# Shaping a minibinder against a bacterial chorismate mutase

This site on a bacterial chorismate mutase poses a mixed chemical problem. Its strands display nonpolar side chains and backbone groups available for hydrogen bonding, while several arginines stand close by. A binder has to cover the greasy surface and still provide partners for the polar groups it removes from water.

The target sequence is: MAPAVRALRGATTVDVDTPEHIQDRVLALLDTLVERNDVHHDDLISILFTATEDVVSTFPATAARARGLGDVPLICARELSIEGGTPMCIRVLVHLTTERTRDQLHHVYLEGARHLRDDLPS

The starting minibinder, 65 residues long, is: GGAVEEVRDEDSKMSYETIKKFYEAQKKDLEEASPEEYADDLRDFQVVEAIYLYLKAKYEKENNQ

This is the structural model for those sequences.
């Protein structure tokens, strides 16, 4: 299979809005995404983070820098207001080059974000 | 536009050209999404669109003075 640009999705929640707790939860999310998809650093194109309005004490991207991903394009945004949104939620969208098809990618939903696993029926 | 959420730029290396490619790709994925894919593709599109619009406005301001 020829390599293609694909997106990996993930989400987690935090219990308290503190920099240490946010970093711990984002690191767990990123580590799980990397492990489950056998992600290699050189295949990463970008990492986009969103956080809900109740998460303000630090940038989620700080965790990516702490994991040595500071050379990857990073950006953070406020999550758009959508009905049914999960509070205290940090989401990530990872763009990478991969030979995996959409069905072979393992999206990761942790903590209070576990109900966002829309890929289960596949 | 009025749909743009706050982008918290952190000395990012994300370029307007990079996000534009993803915006166009994600928009196409959403237009072609199956019912099972739609909710996920919509979320992806909304994230990418918000960042695209932010970076586009920043780029245009810098070039239009």
């Amino acid at each position: 299979m020829a390599p293609a640009v694909r997106a990996l999705r993930g989400a987690t929640t935090v219990d308290v809005d503190t920099p240490e707790h946010i970093q711990d939860r984002v690191l767990a999310l990123l580590d799980t995404l990397v492990e489950r998809n056998d992600v290699h650093h050189d295949d990463l194109i970008s990492i986009l983070f969103t956080a809900t309005e109740d998460v303000v004490s630090t940038f989620p991207a700080t965790a990516a820098r702490a994991r040595g991903l500071g050379d990857v394009p990073l950006i953070c945004a406020r999550e758009l207001s959508i009905e049914g949104g999960t509070p205290m939620c940090i989401r990530v969208l990872v763009h990478l080059t991969t030979e995996r098809t959409r069905d072979q990618l393992h999206h990761v939903y942790l903590e209070g974000a576990r109900h966002l696993r829309d890929d289960l029926p596949s | 536009g009025g749909a743009v959420e706050e982008v918290r730029d952190e000395d990012s290396k994300m370029s307007y050209e990079t996000i534009k490619k993803f915006y166009e790709a994600q928009k196409k994925d959403l237009e072609e999404a199956s019912p099972e894919e739609y909710a996920d593709d919509l979320r992806d599109f909304q994230v990418v669109e918000a960042i695209y619009l932010y970076l586009k406005a920043k780029y245009e301001k810098e070039n239009n003075q």

In the starting model, a binder strand pairs with the backbone of target Cys76 and Arg78, and the following loop runs past target Pro73, Leu74 and Ile75. The binder's first helix meets target His95. Its second helix covers target Leu48 and Ile75 and presents acids to target Arg9 and Arg102.

All structures and binding outcomes here are computed, and none has been measured. Each round makes a swap in the incumbent, the best design up to that point.

## Round 1: Asp40Glu

Asp40Glu, in the binder's second helix, scores about level with the starting design. Both acids lie against target Arg9 and form a salt bridge with it. Glutamate avoids a close approach to the negatively charged target Asp118, while binder Glu5 loses contact with target Arg78. With no net gain, aspartate stays.

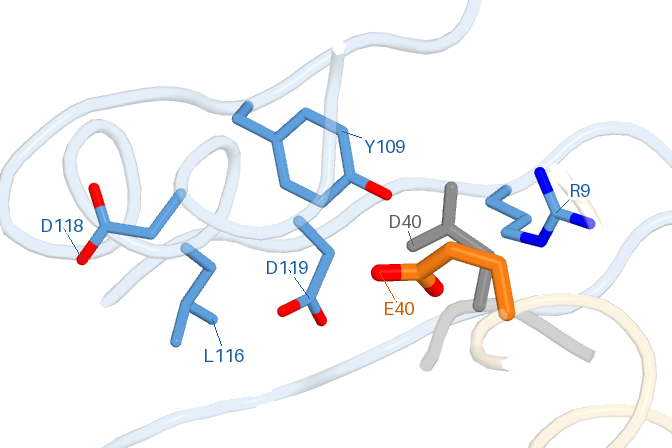
Asp40Glu near target Arg9 and Asp118, with the old side chain in gray, the new one in orange and target residues in blue. These views use one predicted model apiece and draw its polar contacts as dashes; the text follows the consensus of the predictions, so the two can differ.

## Round 2: Asp40Pro

Asp40Pro, at the same helical position, is predicted to weaken binding and is set aside. The variant has no reliable docked structure, so its contacts cannot be read. Proline removes the charge that pairs with target Arg9 and lacks the backbone NH used in helical hydrogen bonds; either could contribute.

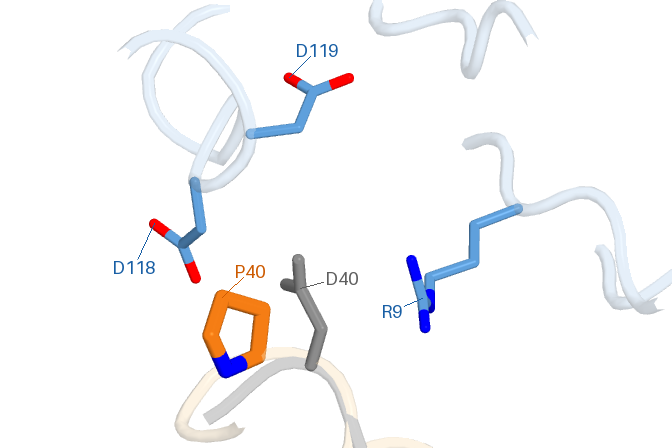
Asp40Pro, with the variant laid onto the earlier design's pose beside target Arg9, Asp118 and Asp119.

## Round 3: Arg8Asp

Arg8Asp reverses a charge on the binder strand and leaves predicted binding essentially unchanged. Aspartate, like arginine, touches target Phe59 and pairs with the backbone of target Cys76. That hydrogen bond uses only main-chain atoms, which may explain the tolerance. The incumbent keeps its arginine.

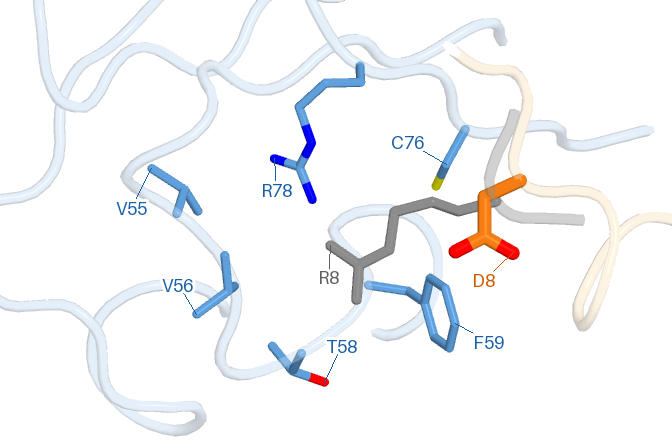
Arg8Asp beside target Phe59, Cys76 and Arg78.

## Round 4: Ile51Glu

Ile51Glu, in the second helix, scores below the incumbent and is dropped. Isoleucine rests on target Leu48 and Ile75, whereas the glutamate variant cannot be placed with confidence. A likely cause is the cost of stripping water from a carboxylate against a nonpolar patch that offers it no partner.

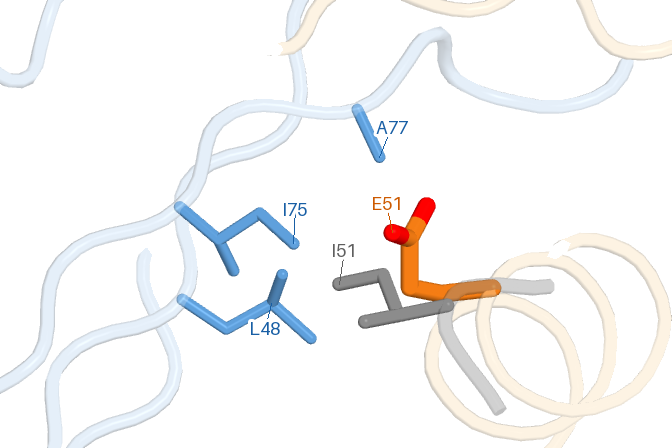
Ile51Glu with target Leu48, Ile75 and Ala77.

## Round 5: Gln26Arg

Gln26Arg, in the first helix, is predicted to strengthen binding greatly. Arginine preserves glutamine's hydrogen bond to target His95 and also reaches target Ala7, suggesting that its longer chain adds useful packing. Elsewhere, binder Asp29 meets target Arg102, although binder Glu6, Val7 and Ser12 give up contacts with target Arg78, Ile75 and Leu74, respectively. This variant becomes the incumbent.

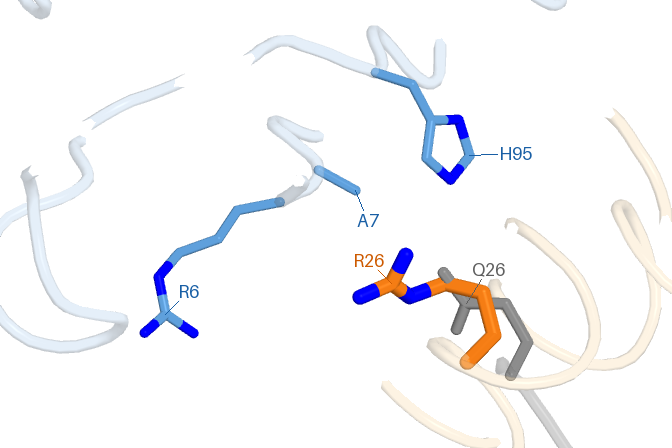
Gln26Arg among target Arg6, Ala7 and His95.

## Round 6: Val47Gln

With Val47Gln in the second helix, the design is expected to be a weaker binder. Valine sits against target Thr50, but glutamine only grazes that residue and target Leu48 and Leu93. Binder Arg26 also loses its contact with target Ala7. A flexible amide seems less suited to this largely nonpolar surface than the compact valine, which is retained.

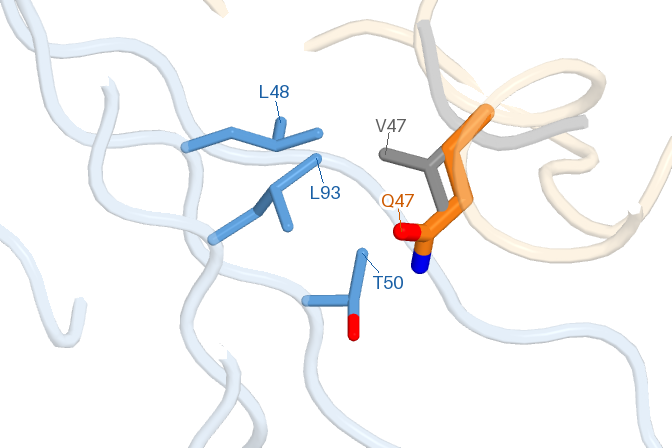
Val47Gln facing target Leu48, Thr50 and Leu93.

## Round 7: Val7Phe

Val7Phe, on the binder strand, is computed to be strongly unfavorable. Valine lies only loosely against target Ile75, Cys76 and Ala77. Phenylalanine settles onto Ala77, but binder Val4 and Val47 leave target Thr50, and binder Met14 leaves target Pro73. The ring may win its local contact by unseating other parts of the binder, and it is not kept.

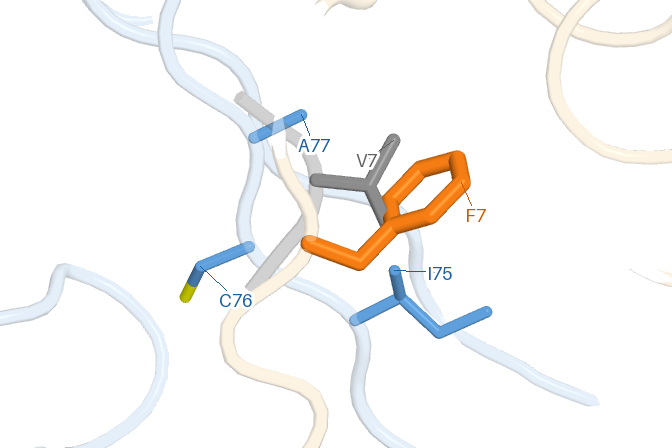
Val7Phe alongside target Ile75, Cys76 and Ala77.

## Round 8: Met14Gly

Met14Gly, in the loop after the strand, is predicted to weaken binding. Methionine covers target Pro73 and Ile75; glycine makes no lasting contact, and the binder shifts on the target. Lost nonpolar packing and a more flexible loop are both plausible causes. Methionine stays.

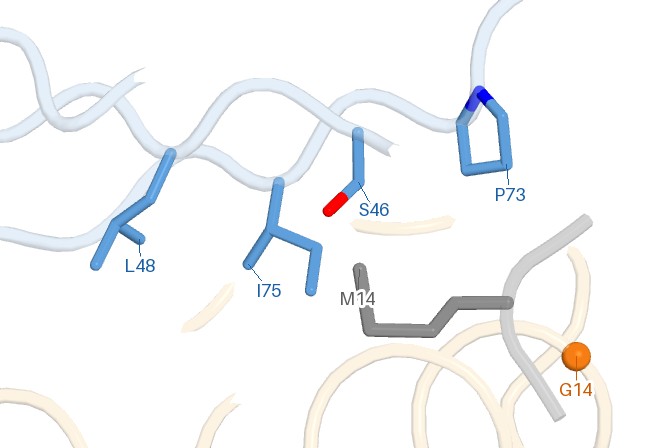
Met14Gly near target Ser46, Leu48, Pro73 and Ile75.

## Round 9: Asp44Trp

Asp44Trp, in the second helix, scores far below the incumbent and is discarded. Aspartate forms a salt bridge with target Arg9 while touching target Leu93. Tryptophan yields no dependable binding geometry. It removes the charge and adds considerable bulk, effects that this swap alone cannot separate.

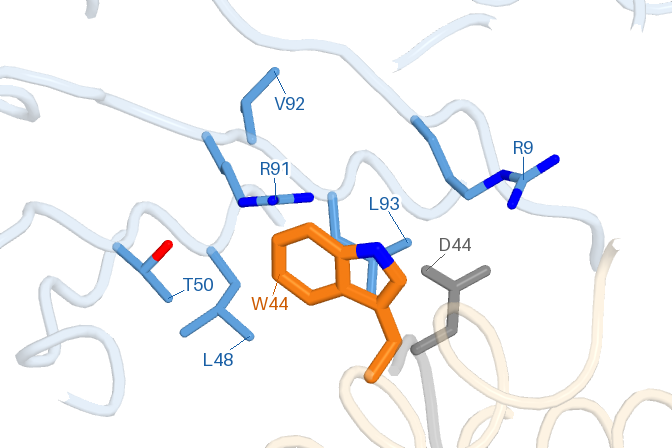
Asp44Trp with target Arg9, Arg91 and Leu93.

## Round 10: Ala3Phe

Ala3Phe, near the binder's amino terminus, is computed to be roughly neutral. Alanine makes a main-chain hydrogen bond with target Leu80, whereas phenylalanine leans on target Glu79 and Leu80. Binder Val4 loses its packing, and binder Asp40 its salt bridge to target Arg9. Gains and losses appear to cancel, and the incumbent stands.

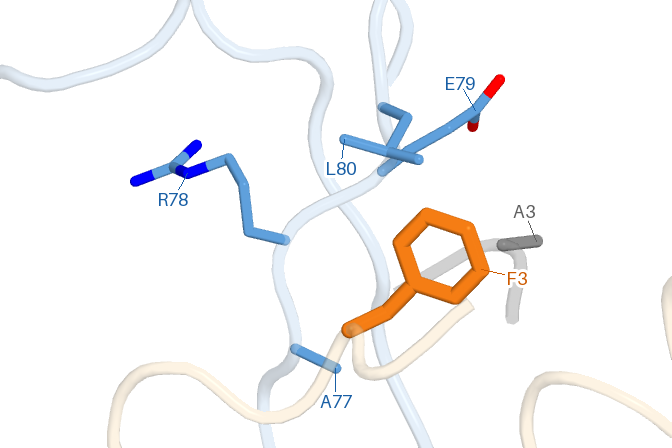
Ala3Phe, with the old binder laid onto the new pose beside target Glu79 and Leu80.

## Round 11: Arg26Glu

Arg26Glu, in the first helix, is expected to give a much weaker binder. Glutamate still hydrogen bonds to target His95 but no longer reaches target Ala7. Since glutamine, arginine and glutamate all make that hydrogen bond, arginine's advantage probably lies in its reach or its charge. Arginine is carried forward.

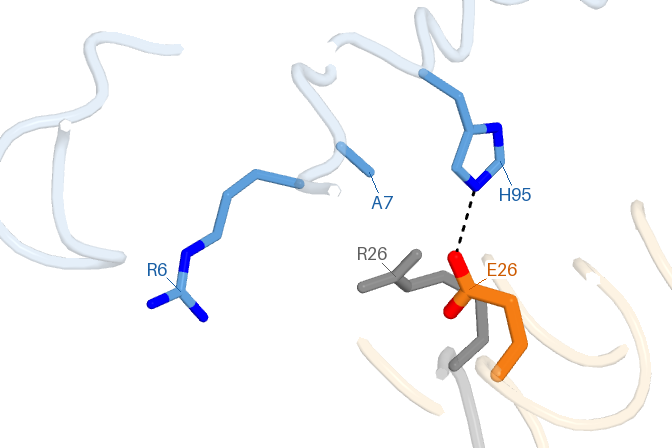
Arg26Glu among target Arg6, Ala7 and His95.

## Round 12: Ile51Trp

Ile51Trp, in the second helix, is computed to be unfavorable and is not adopted. Isoleucine spans target Leu48 and Ile75, while the larger tryptophan holds only Ile75. Together with the glutamate result, this suggests that the position needs a particular shape as well as nonpolar character.

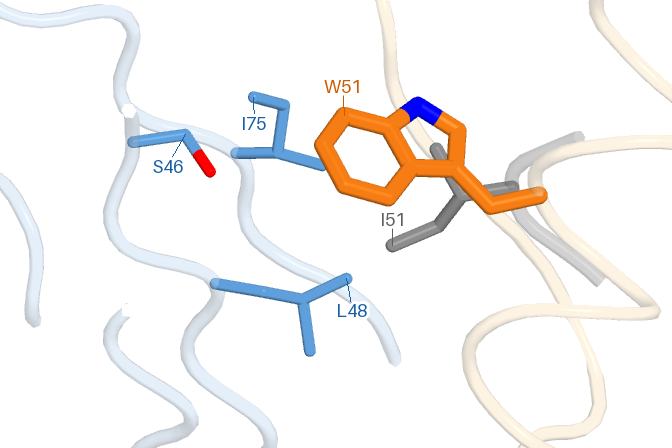
Ile51Trp facing target Ser46, Leu48 and Ile75.

## Round 13: Asp44Phe

Asp44Phe, in the second helix, is predicted to weaken binding sharply. No trustworthy arrangement of the complex emerges. Phenylalanine is smaller than tryptophan but equally unable to replace the salt bridge to target Arg9, and nearby target Leu93 apparently does not make the spot hospitable to a ring. Aspartate remains.

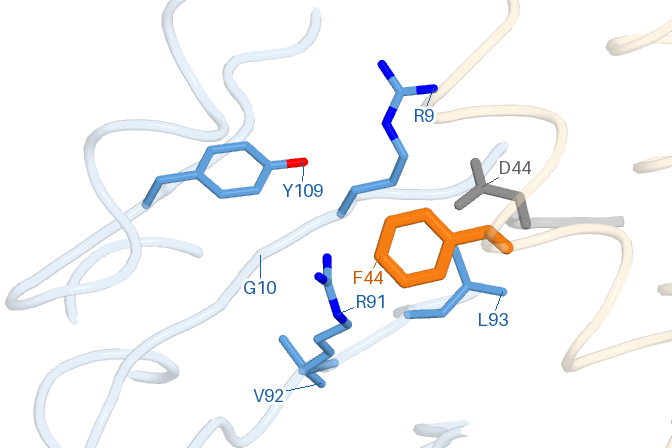
Asp44Phe near target Arg9, Arg91, Leu93 and Tyr109.

## Round 14: Asp44Glu

Asp44Glu lengthens the same side chain by one methylene group and scores far below the incumbent. Its placement on the target is again uncertain, even though the negative charge is preserved. Charge alone therefore seems insufficient: the short aspartate, which is kept, may be just the length to engage target Arg9 while fitting against target Leu93.

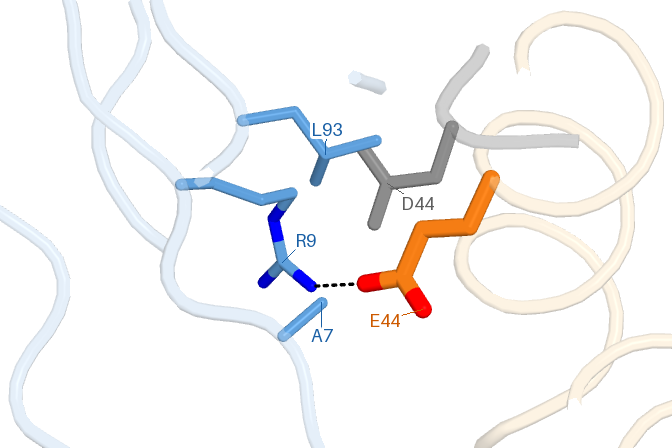
Asp44Glu beside target Ala7, Arg9 and Leu93.

## Round 15: Lys13Asn

Lys13Asn, in the loop after the strand, scores far above the incumbent and replaces it. Lysine merely brushes target Gly70, Asp71 and Pro73. Asparagine hydrogen bonds to the backbone of target Gly70, Val72 and Leu74, rests on Pro73, and pairs its own main chain with Leu74.

A short amide can both donate and accept hydrogen bonds, which probably suits this exposed backbone. The binder strand also adjusts: Glu6 regains backbone pairing with target Arg78 and Val7 meets target Ile75, while Val4 and Glu5 lose some packing.

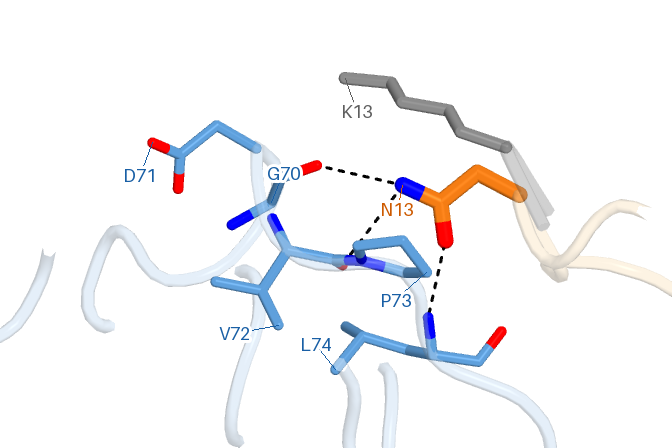
Lys13Asn along the target segment from Gly70 to Leu74.

## Round 16: Asp9Asn

Asp9Asn, at the start of the same loop, is computed to be highly unfavorable and is rejected. Both residues scarcely contact target Ile75 and Cys76, so direct contacts do not explain the result. Farther along, binder Asn13 loses hydrogen bonds to target Val72 and Leu74, hinting that aspartate helps maintain the loop's shape.

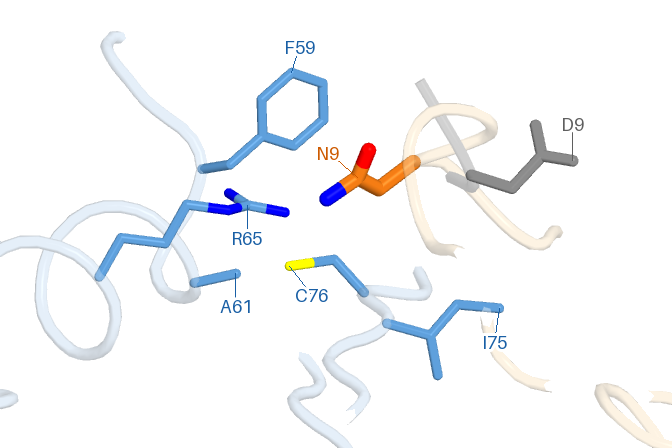
Asp9Asn with target Phe59, Arg65, Ile75 and Cys76.

## Round 17: Ser12Phe

With Ser12Phe in that loop, the design is expected to be a far weaker binder. Serine hydrogen bonds to the backbone of target Leu74 and touches target Ile75. Phenylalanine trades these for packing against target Phe59, Ala61, Arg65 and Leu74, and binder Glu10 loses contact with Phe59. The broader contact apparently cannot replace a small, well-placed hydroxyl, so serine stays.

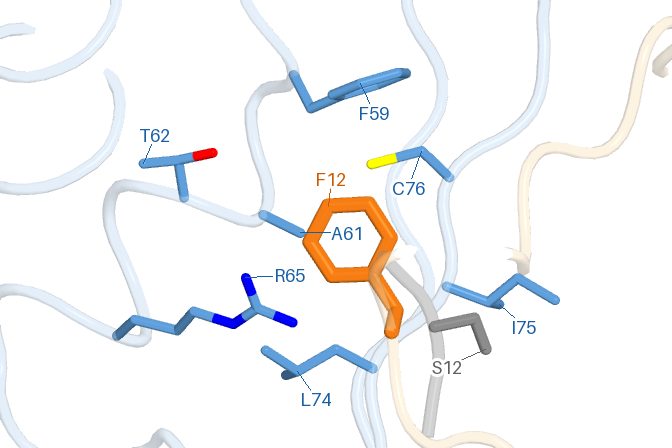
Ser12Phe among target Phe59, Ala61, Arg65 and Leu74.

## Round 18: Phe22Val

Phe22Val, in the first helix, is predicted to strengthen binding and gives the new incumbent. Phenylalanine touches target Val5, Ile45, Ser46 and His95, of which valine keeps only His95. However, binder Ala25 now meets target Val5, binder Arg26 lies against His95, and binder Asp29 forms a salt bridge with target Arg6. The smaller side chain may let the helix settle more favorably, although binder Val47 leaves target Thr50.

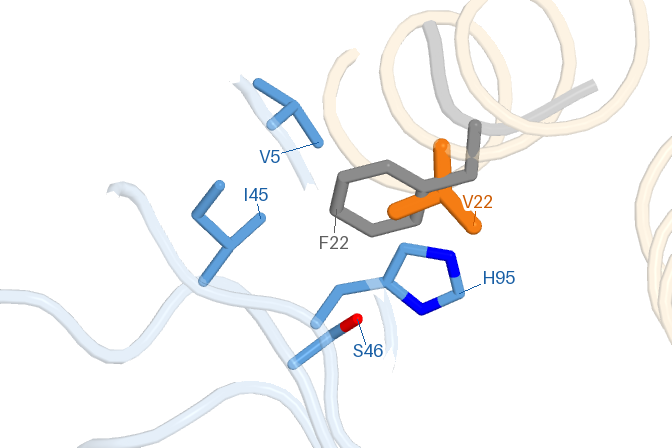
Phe22Val facing target Val5, Ile45, Ser46 and His95.

## Round 19: Leu55Phe

Leu55Phe, in the second helix, scores about the same as the incumbent. Either side chain covers target Ile75, and the ring finds no additional partner, while binder Arg8, Asp9 and Met14 lose some packing. The position seems to accept either nonpolar shape, and leucine is retained.

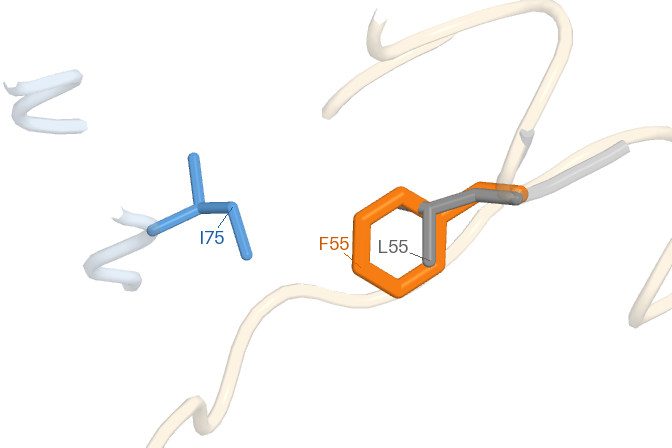
Leu55Phe beside target Ile75.

## The resulting design

The best design overall carries Lys13Asn+Phe22Val+Gln26Arg. It is predicted to bind far more strongly than the starting design, and its interface is modelled with confidence.

Its sequence is: GGAVEEVRDEDSNMSYETIKKVYEARKKDLEEASPEEYADDLRDFQVVEAIYLYLKAKYEKENNQ

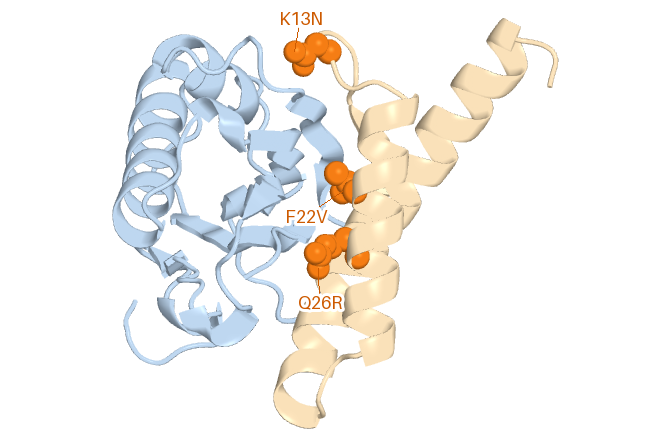
The whole final complex, with the target in pale blue, the binder in pale orange and the side chains that differ from the start as orange spheres.

## What this target wants from a binder

The predictions favor a binder that satisfies the target's exposed backbone. A strand pairs with target Cys76 and Arg78, and the small polar binder residues Ser12 and Asn13 engage the target stretch from Gly70 to Leu74. Binder Met14 supplies nonpolar cover beside them, and binder Asp9 appears to support the loop indirectly.

On the binder's first helix, the favored pairing is a compact valine at position 22 with an arginine at position 26 that reaches target Ala7 and His95. On the second, the models prefer aspartate at position 44 opposite target Arg9, valine over glutamine at position 47, and isoleucine at position 51 across target Leu48 and Ile75. Binder positions 3, 8 and 55 tolerate the one alternative tried at each, and position 40 accepts either acid.

The predictions argue against aromatic rings at binder positions 7, 12, 44 and 51, glutamate at 26 or 51, glycine at 14 and proline at 40. They also caution against trusting chemical resemblance, since Asp44Glu and Asp9Asn are both conservative swaps with large computed penalties.